Interviewer: What surface does this minibinder cover on its target, a DUF4385 domain-containing protein from Dothideomycetes?

The target sequence: MATPTPKPTTPLRLSHLSYRIGRGETGVLTYEPYKSALLPLWRFRTPALARTSAAALYARFLAYDAADDFVGMDMARKFVQMGMTRAMRYANHAGGRKYTRGSGAELPKSEGHEGQEDKLAAAAVFRDTLARCRDHEGYKARKEAFLKEQRAWDRERKRAEKAGGNDETDR

The starting binder: QDPFDEERRFFDEFIRDAADMRELARRKSRGPQSPDVREFLRLYGRIDADEATEAERLRARDLLRKLQ

Co-folded model of the target and the binder:
């Protein structure tokens, strides 16, 4: 990754504490500069594009890990998850819907058939990549540390707001 | 000719669906909760906490379309 920005420092990490993992996906997927860096890598139109896209997003996830940038890691993971959701929706609607929602069998009539096999393969690549993100030891550790730090930061901001210290400029 | 036109449209749709889910969850938290509403609210809670499986996300989307 050839980003010109310096590695994260304490001020950058403090600005990241406003990032909310589960607080409305619109706030997460539009978080800059990560959205602008990751959206061009997000492709699912063809199976080949989807495979390349998942690999590129995972490479960015690992680069963010090396840079100690949890927000970048989580944004990359979210794009992978969005890719999986869109690819599965695309395969299910284009190949005819199946009703076997109770059994959970991944046996849409497209398994092994031409046409639909590529869509399912693309979805599986995103699904496998998502699992790799979630199981990644650095991601899990950073998520825990981030949430702990964010809770402490939230308490400090509440204290500052009561003292009239809600300052959006200097800190 | 923009090679990202289709992906950009799906990205915008995904953002819109997420906003719609949030609004539906807000409205239905205060009203009567049919089995479908109860299931949607459960799934949305898992989505919002970033714990939902892909199957759960797809199911929540289907419920969103049904309950809108």
């Amino acid at each position: 990754m050839a980003t010109p920005t310096p590695k994260p420092t304490t001020p950058l990490r403090l600005s990241h504490l406003s990032y909310r993992i589960g607080r409305g996906e619109t706030g997460v997927l539009t978080y800059e500069p990560y959205k602008s860096a990751l959206l061009p890598l997000w492709r699912f139109r063809t199976p080949a594009l989807a495979r390349t896209s998942a690999a590129a997003l995972y490479a960015r996830f690992l680069a963010y890990d090396a840079a100690d940038d949890f927000v970048g890691m989580d944004m990359a993971r979210k794009f992978v998850q969005m890719g999986m959701t869109r690819a599965m929706r695309y395969a299910n609607h284009a190949g005819g819907r199946k009703y076997t929602r109770g059994s959970g069998a991944e046996l849409p009539k497209s398994e092994g058939h031409e046409g639909q096999e590529d869509k399912l393969a693309a979805a599986a690549v995103f699904r496998d990549t998502l699992a790799r993100c979630r199981d990644h030891e650095g991601y899990k550790a950073r998520k825990e540390a981030f949430l702990k730090e964010q809770r402490a930061w939230d308490r400090e901001r509440k204290r500052a707001e009561k003292a009239g210290g809600n300052d959006e400029t200097d800190r | 000719q923009d090679p990202f036109d289709e992906e950009r449209r799906f990205f915008d749709e995904f953002i819109r669906d997420a906003a719609d889910m949030r609004e539906l969850a807000r409205r239905k938290s205060r009203g009567p909760q049919s089995p479908d509403v109860r299931e949607f609210l459960r799934l949305y809670g898992r989505i919002d906490a970033d714990e939902a499986t892909e199957a759960e996300r797809l199911r929540a989307r289907d419920l969103l379309r049904k309950l809108q």

Designer: It covers helices and loops where aromatic side chains and methionine lie among many arginines and lysines. All structures and rankings here are computed predictions, not measurements of binding.

Interviewer: The first trial puts tryptophan in place of Phe10, in the binder's first helix. What happens?

Designer: Phe10 rests against the target's Phe44 and Arg86. The ranking holds steady. Tryptophan also reaches target Trp42, apparently without benefit, so the start remains our template, the best design so far.

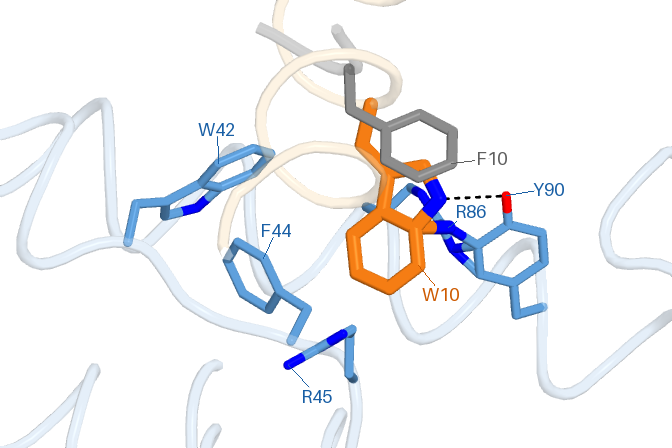
Tryptophan (orange) in place of Phe10 (gray), with target residues including Trp42, Phe44 and Arg86 in blue. Throughout, dashed lines are the polar contacts of just the one model drawn; the text goes by what most predictions agree on, which may be fewer bonds.

Interviewer: And tyrosine in place of Phe11, with histidine in place of Phe14?

Designer: Both phenylalanines touch target Leu29 and Met82, among others. The pair ranks higher and becomes the template. Tyr11 hydrogen-bonds to the target's Leu29 backbone, and His14 to its Arg86. Polar rings may suit this partly polar patch, though neither mutation is tested alone.

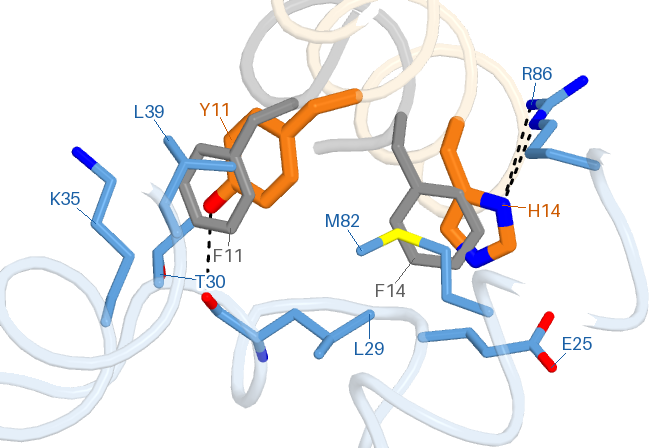
Tyrosine and histidine in place of Phe11 and Phe14, near target Leu29, Met82 and Arg86.

Interviewer: What about phenylalanine in place of Arg57, in the third helix?

Designer: Arg57 forms a salt bridge with target Glu25. This variant is a poorer predicted binder. It has no reliable modelled placement, so blaming the lost charge is tentative.

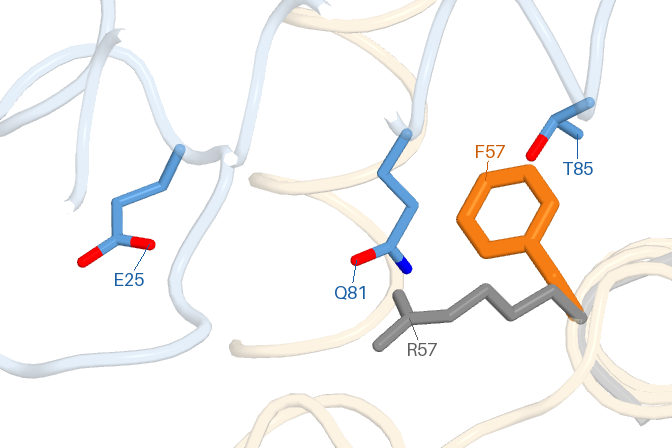
Phenylalanine in place of Arg57, with target Glu25, Gln81 and Thr85.

Interviewer: Lysine in place of Tyr11, plus leucine in place of Arg57?

Designer: Tyr11 nestles against target Leu39, Phe79 and Met82, while Arg57 has its salt bridge. The result ranks far worse. Its placement is also uncertain, but losing the ring's packing may compound losing the arginine.

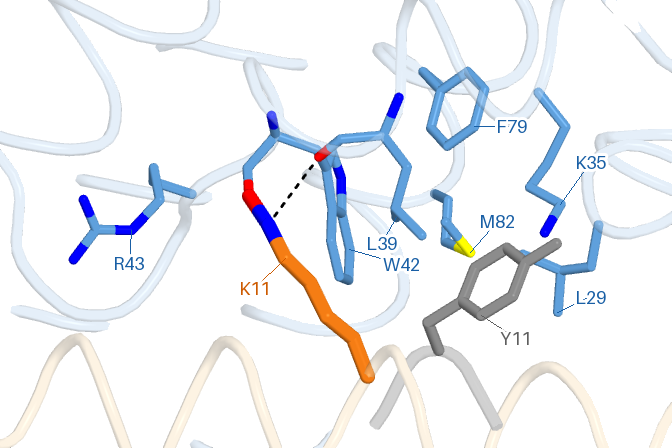
Lysine in place of Tyr11, with target Leu39, Phe79 and Met82.

Interviewer: How does alanine in place of Phe10 fare?

Designer: In this template, Phe10 contacts target Trp42 and Phe44. Alanine gives a better predicted binder and is kept. It touches both, plus target Arg86, and binder Glu7 gains a hydrogen bond to the target's Arg45 backbone. A small side chain may let the helix settle better.

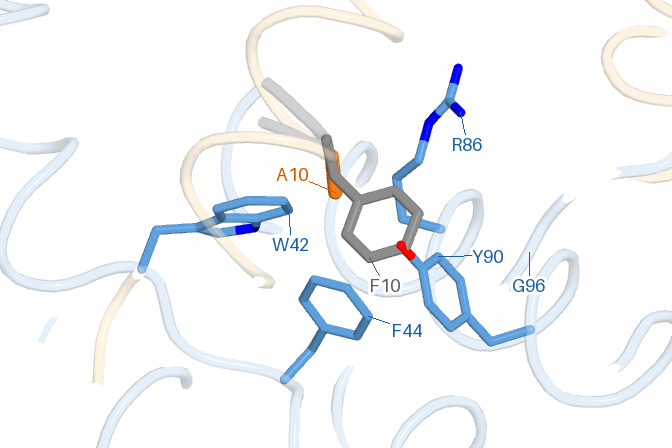
Alanine in place of Phe10, beside target Trp42, Phe44 and Arg86.

Interviewer: Arginine in place of His14, with tyrosine in place of Asp62?

Designer: His14 hydrogen-bonds to target Arg86, and Asp62, in the third helix, pairs with target Lys98. The design ranks lower. Arginine lies against target Leu29 and Met82, while tyrosine only grazes target Tyr99. Both original polar links vanish, and either loss could matter.

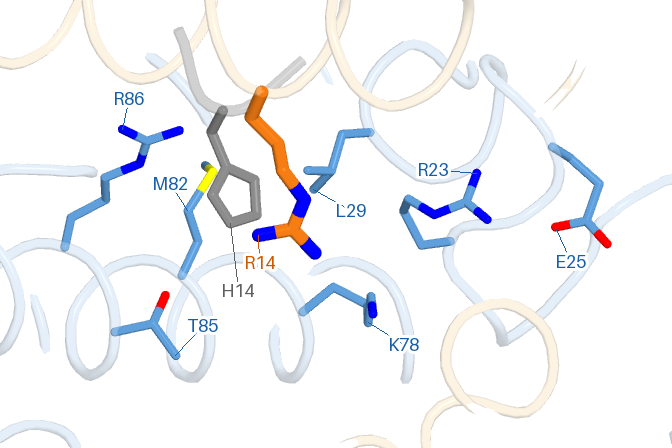
Arginine in place of His14, near target Leu29, Met82 and Arg86.

Interviewer: And glutamate in place of Arg65?

Designer: Arg65, late in the third helix, leans on target Tyr99. Glutamate ranks better and is carried forward. It keeps that contact and adds a salt bridge to target Arg89, so an acid probably suits this basic patch.

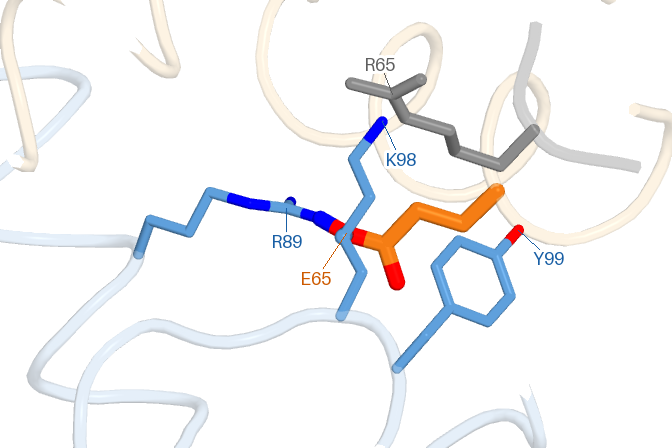
Glutamate in place of Arg65, beside target Arg89, Lys98 and Tyr99.

Interviewer: What about aspartate in place of Glu7 and isoleucine in place of Arg61?

Designer: Glu7 grips the target loop from Trp42 to Arg45, while Arg61 sits near the like charge of target Arg86. This design ranks far higher and becomes the template. Aspartate keeps the same loop contacts, and isoleucine lies against target Arg89. Relief of repulsion is a plausible reason, but the mutations come together.

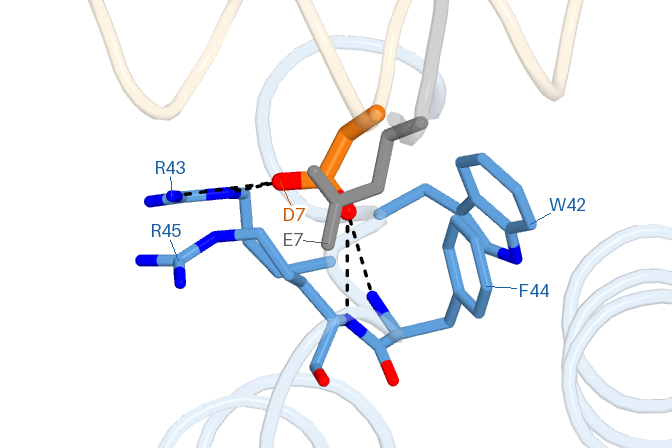
Aspartate in place of Glu7, along target Trp42 to Arg45.

Interviewer: Phenylalanine in place of Glu6?

Designer: Glu6, in the first helix, touches target Arg45. The rank is essentially unchanged, and the template stays. The ring adds target Phe44, Tyr90 and Lys119, showing that more contact need not improve a prediction.

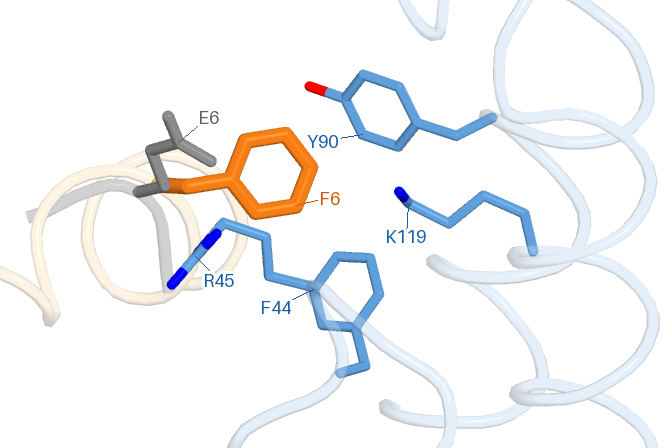
Phenylalanine in place of Glu6, near target Phe44, Arg45, Tyr90 and Lys119.

Interviewer: Glutamate in place of Asp7, with leucine in place of Asp50?

Designer: Asp7 holds the target loop, and Asp50, in a binder loop, forms salt bridges with target Arg77, Arg134 and Lys143. The combination ranks worse. Glutamate preserves the loop contacts, whereas leucine retains only a contact with target Ile21, so the missing bridges are the likelier cause.

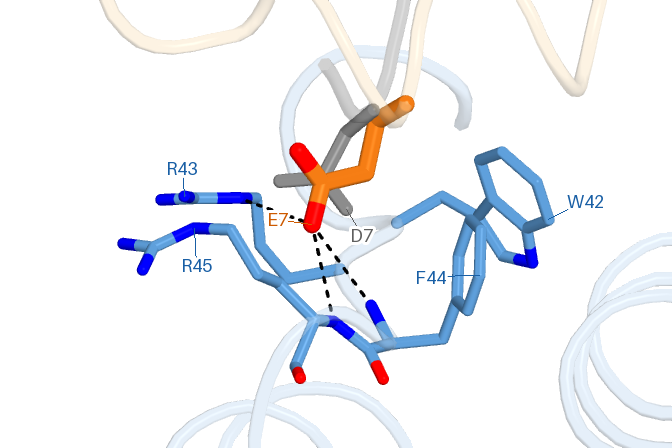
Glutamate in place of Asp7, along target Trp42 to Arg45.

Interviewer: How about tyrosine in place of Asp48?

Designer: Asp48, in the second helix, skims target Gly22 to Gly24. The variant ranks level and is not kept. Tyrosine adds packing and a backbone hydrogen bond with target Arg23, perhaps offset by binder Asp50 losing its bridge to target Arg134.

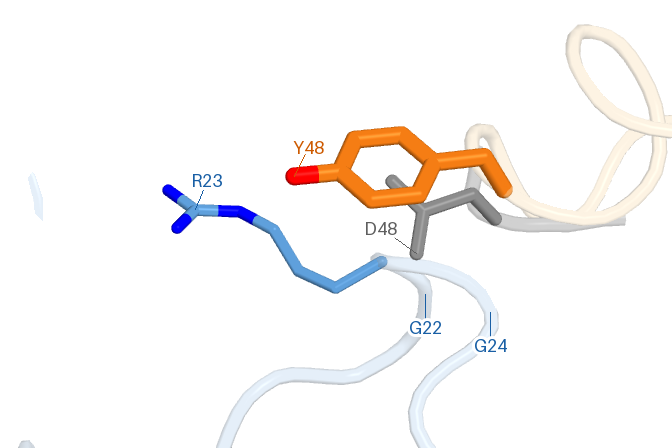
Tyrosine in place of Asp48, beside target Gly22, Arg23 and Gly24.

Interviewer: Glutamate in place of Asp7 again, now with glutamate in place of Arg22?

Designer: Asp7 has its loop contacts, and Arg22 hardly reaches target Glu25. The ranking is about the same, leaving the template unchanged. The loop contacts persist, and Glu22 stays peripheral. Either acid seems acceptable at position 7, which points toward Ile61 for the earlier large gain.

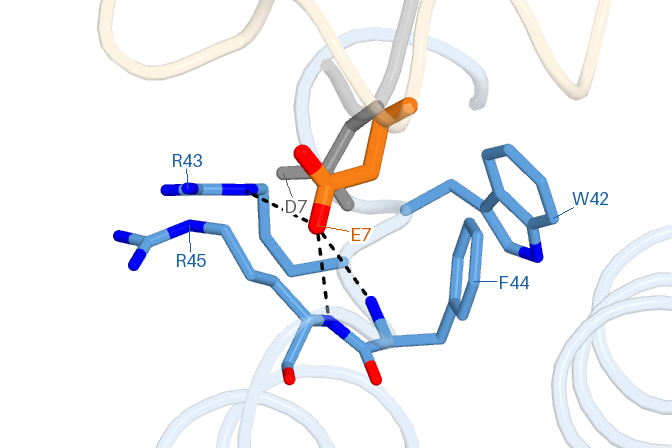
Glutamate in place of Asp7, with target Trp42, Arg43, Phe44 and Arg45.

Interviewer: Arginine in place of Ala18, and tyrosine in place of Leu58?

Designer: Ala18 has no stable contact, while Leu58 rests on target Met88 and Arg89. Together the mutations make a poorer predicted binder. Arginine brushes target Arg23, tyrosine keeps only Met88, and binder Glu54 loses its hydrogen bond to target Thr85. Either added charge or bulk could be responsible.

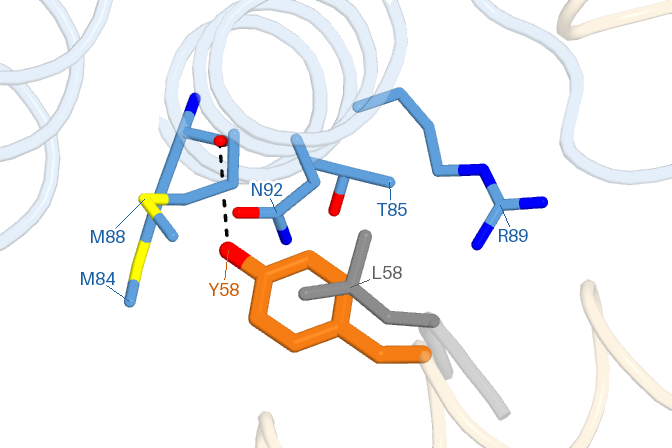
Tyrosine in place of Leu58, near target Thr85, Met88 and Arg89.

Interviewer: And proline in place of Leu58?

Designer: Leucine again starts against Met88 and Arg89 of the target. Proline ranks lower. Its backbone hydrogen-bonds to Arg89, but the packing goes, and proline probably distorts the third helix.

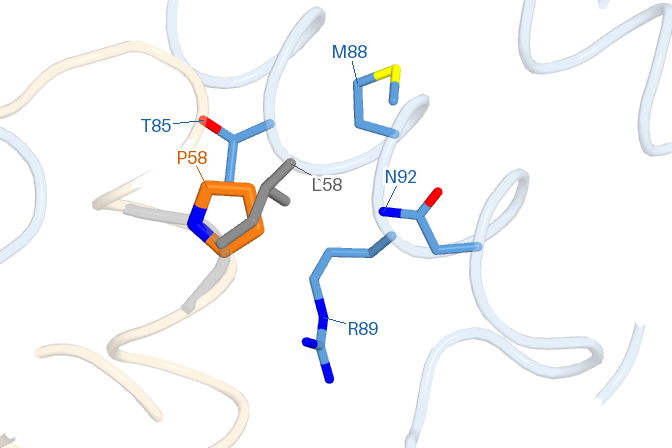
Proline in place of Leu58, near target Met88 and Arg89.

Interviewer: Aspartate in place of Pro3, with tryptophan in place of Ala10?

Designer: Pro3 grazes target Arg43 and Arg45, and Ala10 fits against target Trp42, Phe44 and Arg86. This pair ranks worse. Aspartate finds no steady partner, while tryptophan hydrogen-bonds to target Tyr90 but leaves Arg86. That fits a preference for smallness at position 10, though aspartate may contribute.

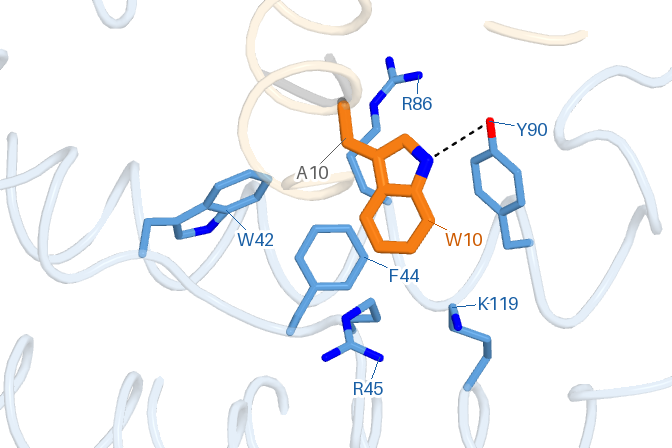
Tryptophan in place of Ala10, among target Trp42, Phe44 and Tyr90.

Interviewer: Serine in place of Asp7, plus aspartate in place of Glu65?

Designer: Both original acids hydrogen-bond to target backbone, Asp7 at Phe44 and Arg45, Glu65 at Lys98 and Tyr99. The variant is a poorer predicted binder. Serine holds only target Trp42, and Asp65 loses its backbone bonds despite new bridges to target Arg97 and Arg101. Reaching the backbone may matter more than extra charge pairs.

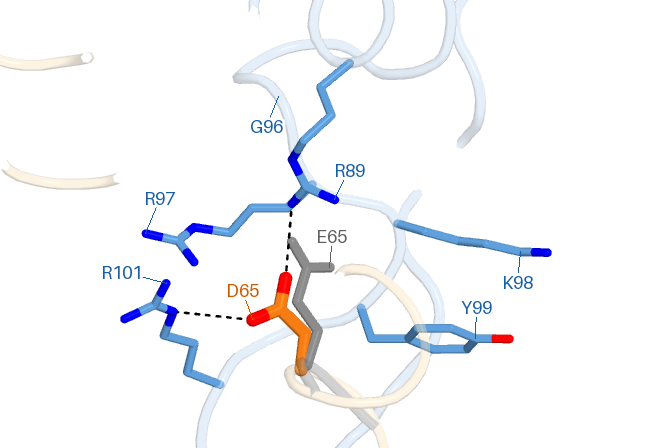
Aspartate in place of Glu65, near target Arg89, Arg97, Tyr99 and Arg101.

Interviewer: What does aspartate in place of Arg22 do?

Designer: Arg22 makes only glancing contact with target Glu25. The rank hardly moves, so the template stands. Aspartate hydrogen-bonds to target Thr26, perhaps too peripherally to count.

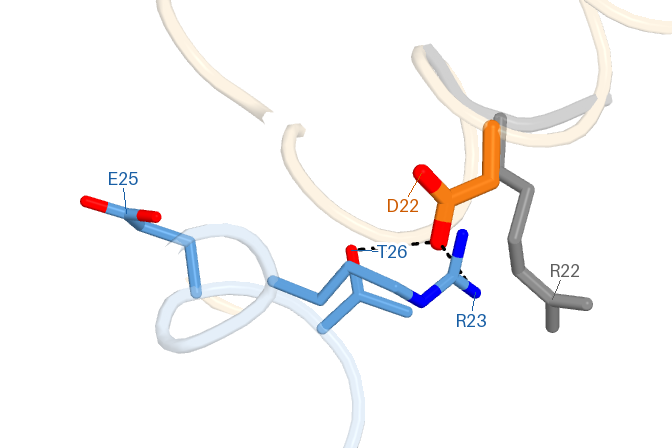
Aspartate in place of Arg22, near target Glu25 and Thr26.

Interviewer: And asparagine in place of Phe4, with alanine in place of Leu58?

Designer: Phe4 leans on target Arg43, and Leu58 on target Met88 and Arg89. The pair ranks about even and is not adopted. Asparagine hydrogen-bonds to Arg43, and alanine scarcely reaches Arg89. Since leucine's packing seems dispensable here, tyrosine and proline may have brought problems of shape.

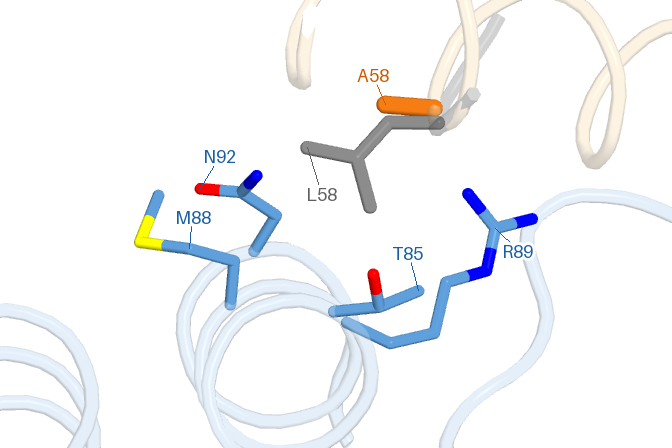
Alanine in place of Leu58, near target Met88 and Arg89.

Interviewer: Which design ranks best overall?

Designer: The one carrying Asp7, Ala10, Tyr11, His14, Ile61 and Glu65, a far better predicted binder than the start, with a confidently modelled interface.

Its sequence: QDPFDEDRRAYDEHIRDAADMRELARRKSRGPQSPDVREFLRLYGRIDADEATEAERLRAIDLLEKLQ

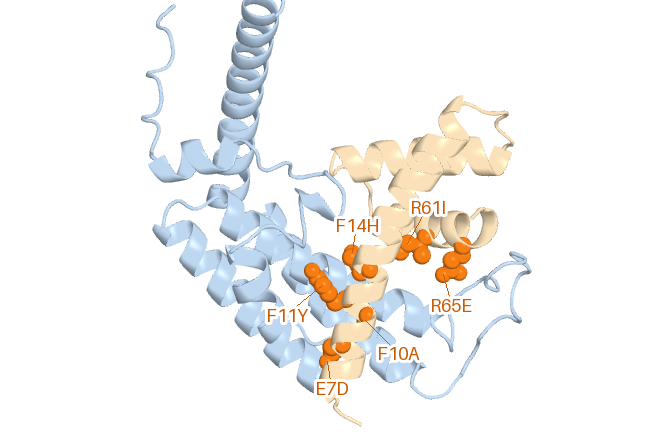
The final complex, with the target pale blue, the binder pale orange and side chains that differ from the start as orange spheres.

Interviewer: So what does this target want from a binder?

Designer: On the first helix, the predictions favor an acid at 7 for the target's Trp42 to Arg45 loop and a small residue at 10. They also favor hydrogen-bonding rings at 11 and 14, introduced as a pair, around target Met82.

Elsewhere they favor acids facing the target's basic residues: aspartate at 50, and glutamate at 65, long enough to reach the backbone. Position 61 appears to prefer a nonpolar side chain to a positive one. Arg57 is best retained, since both designs with a hydrophobic replacement rank lower.

The rankings argue against large rings at 10, proline at 58 and, less certainly, lysine at 11 or arginine at 14. Extra contacts at 6, 22 and 48 bring no predicted gain.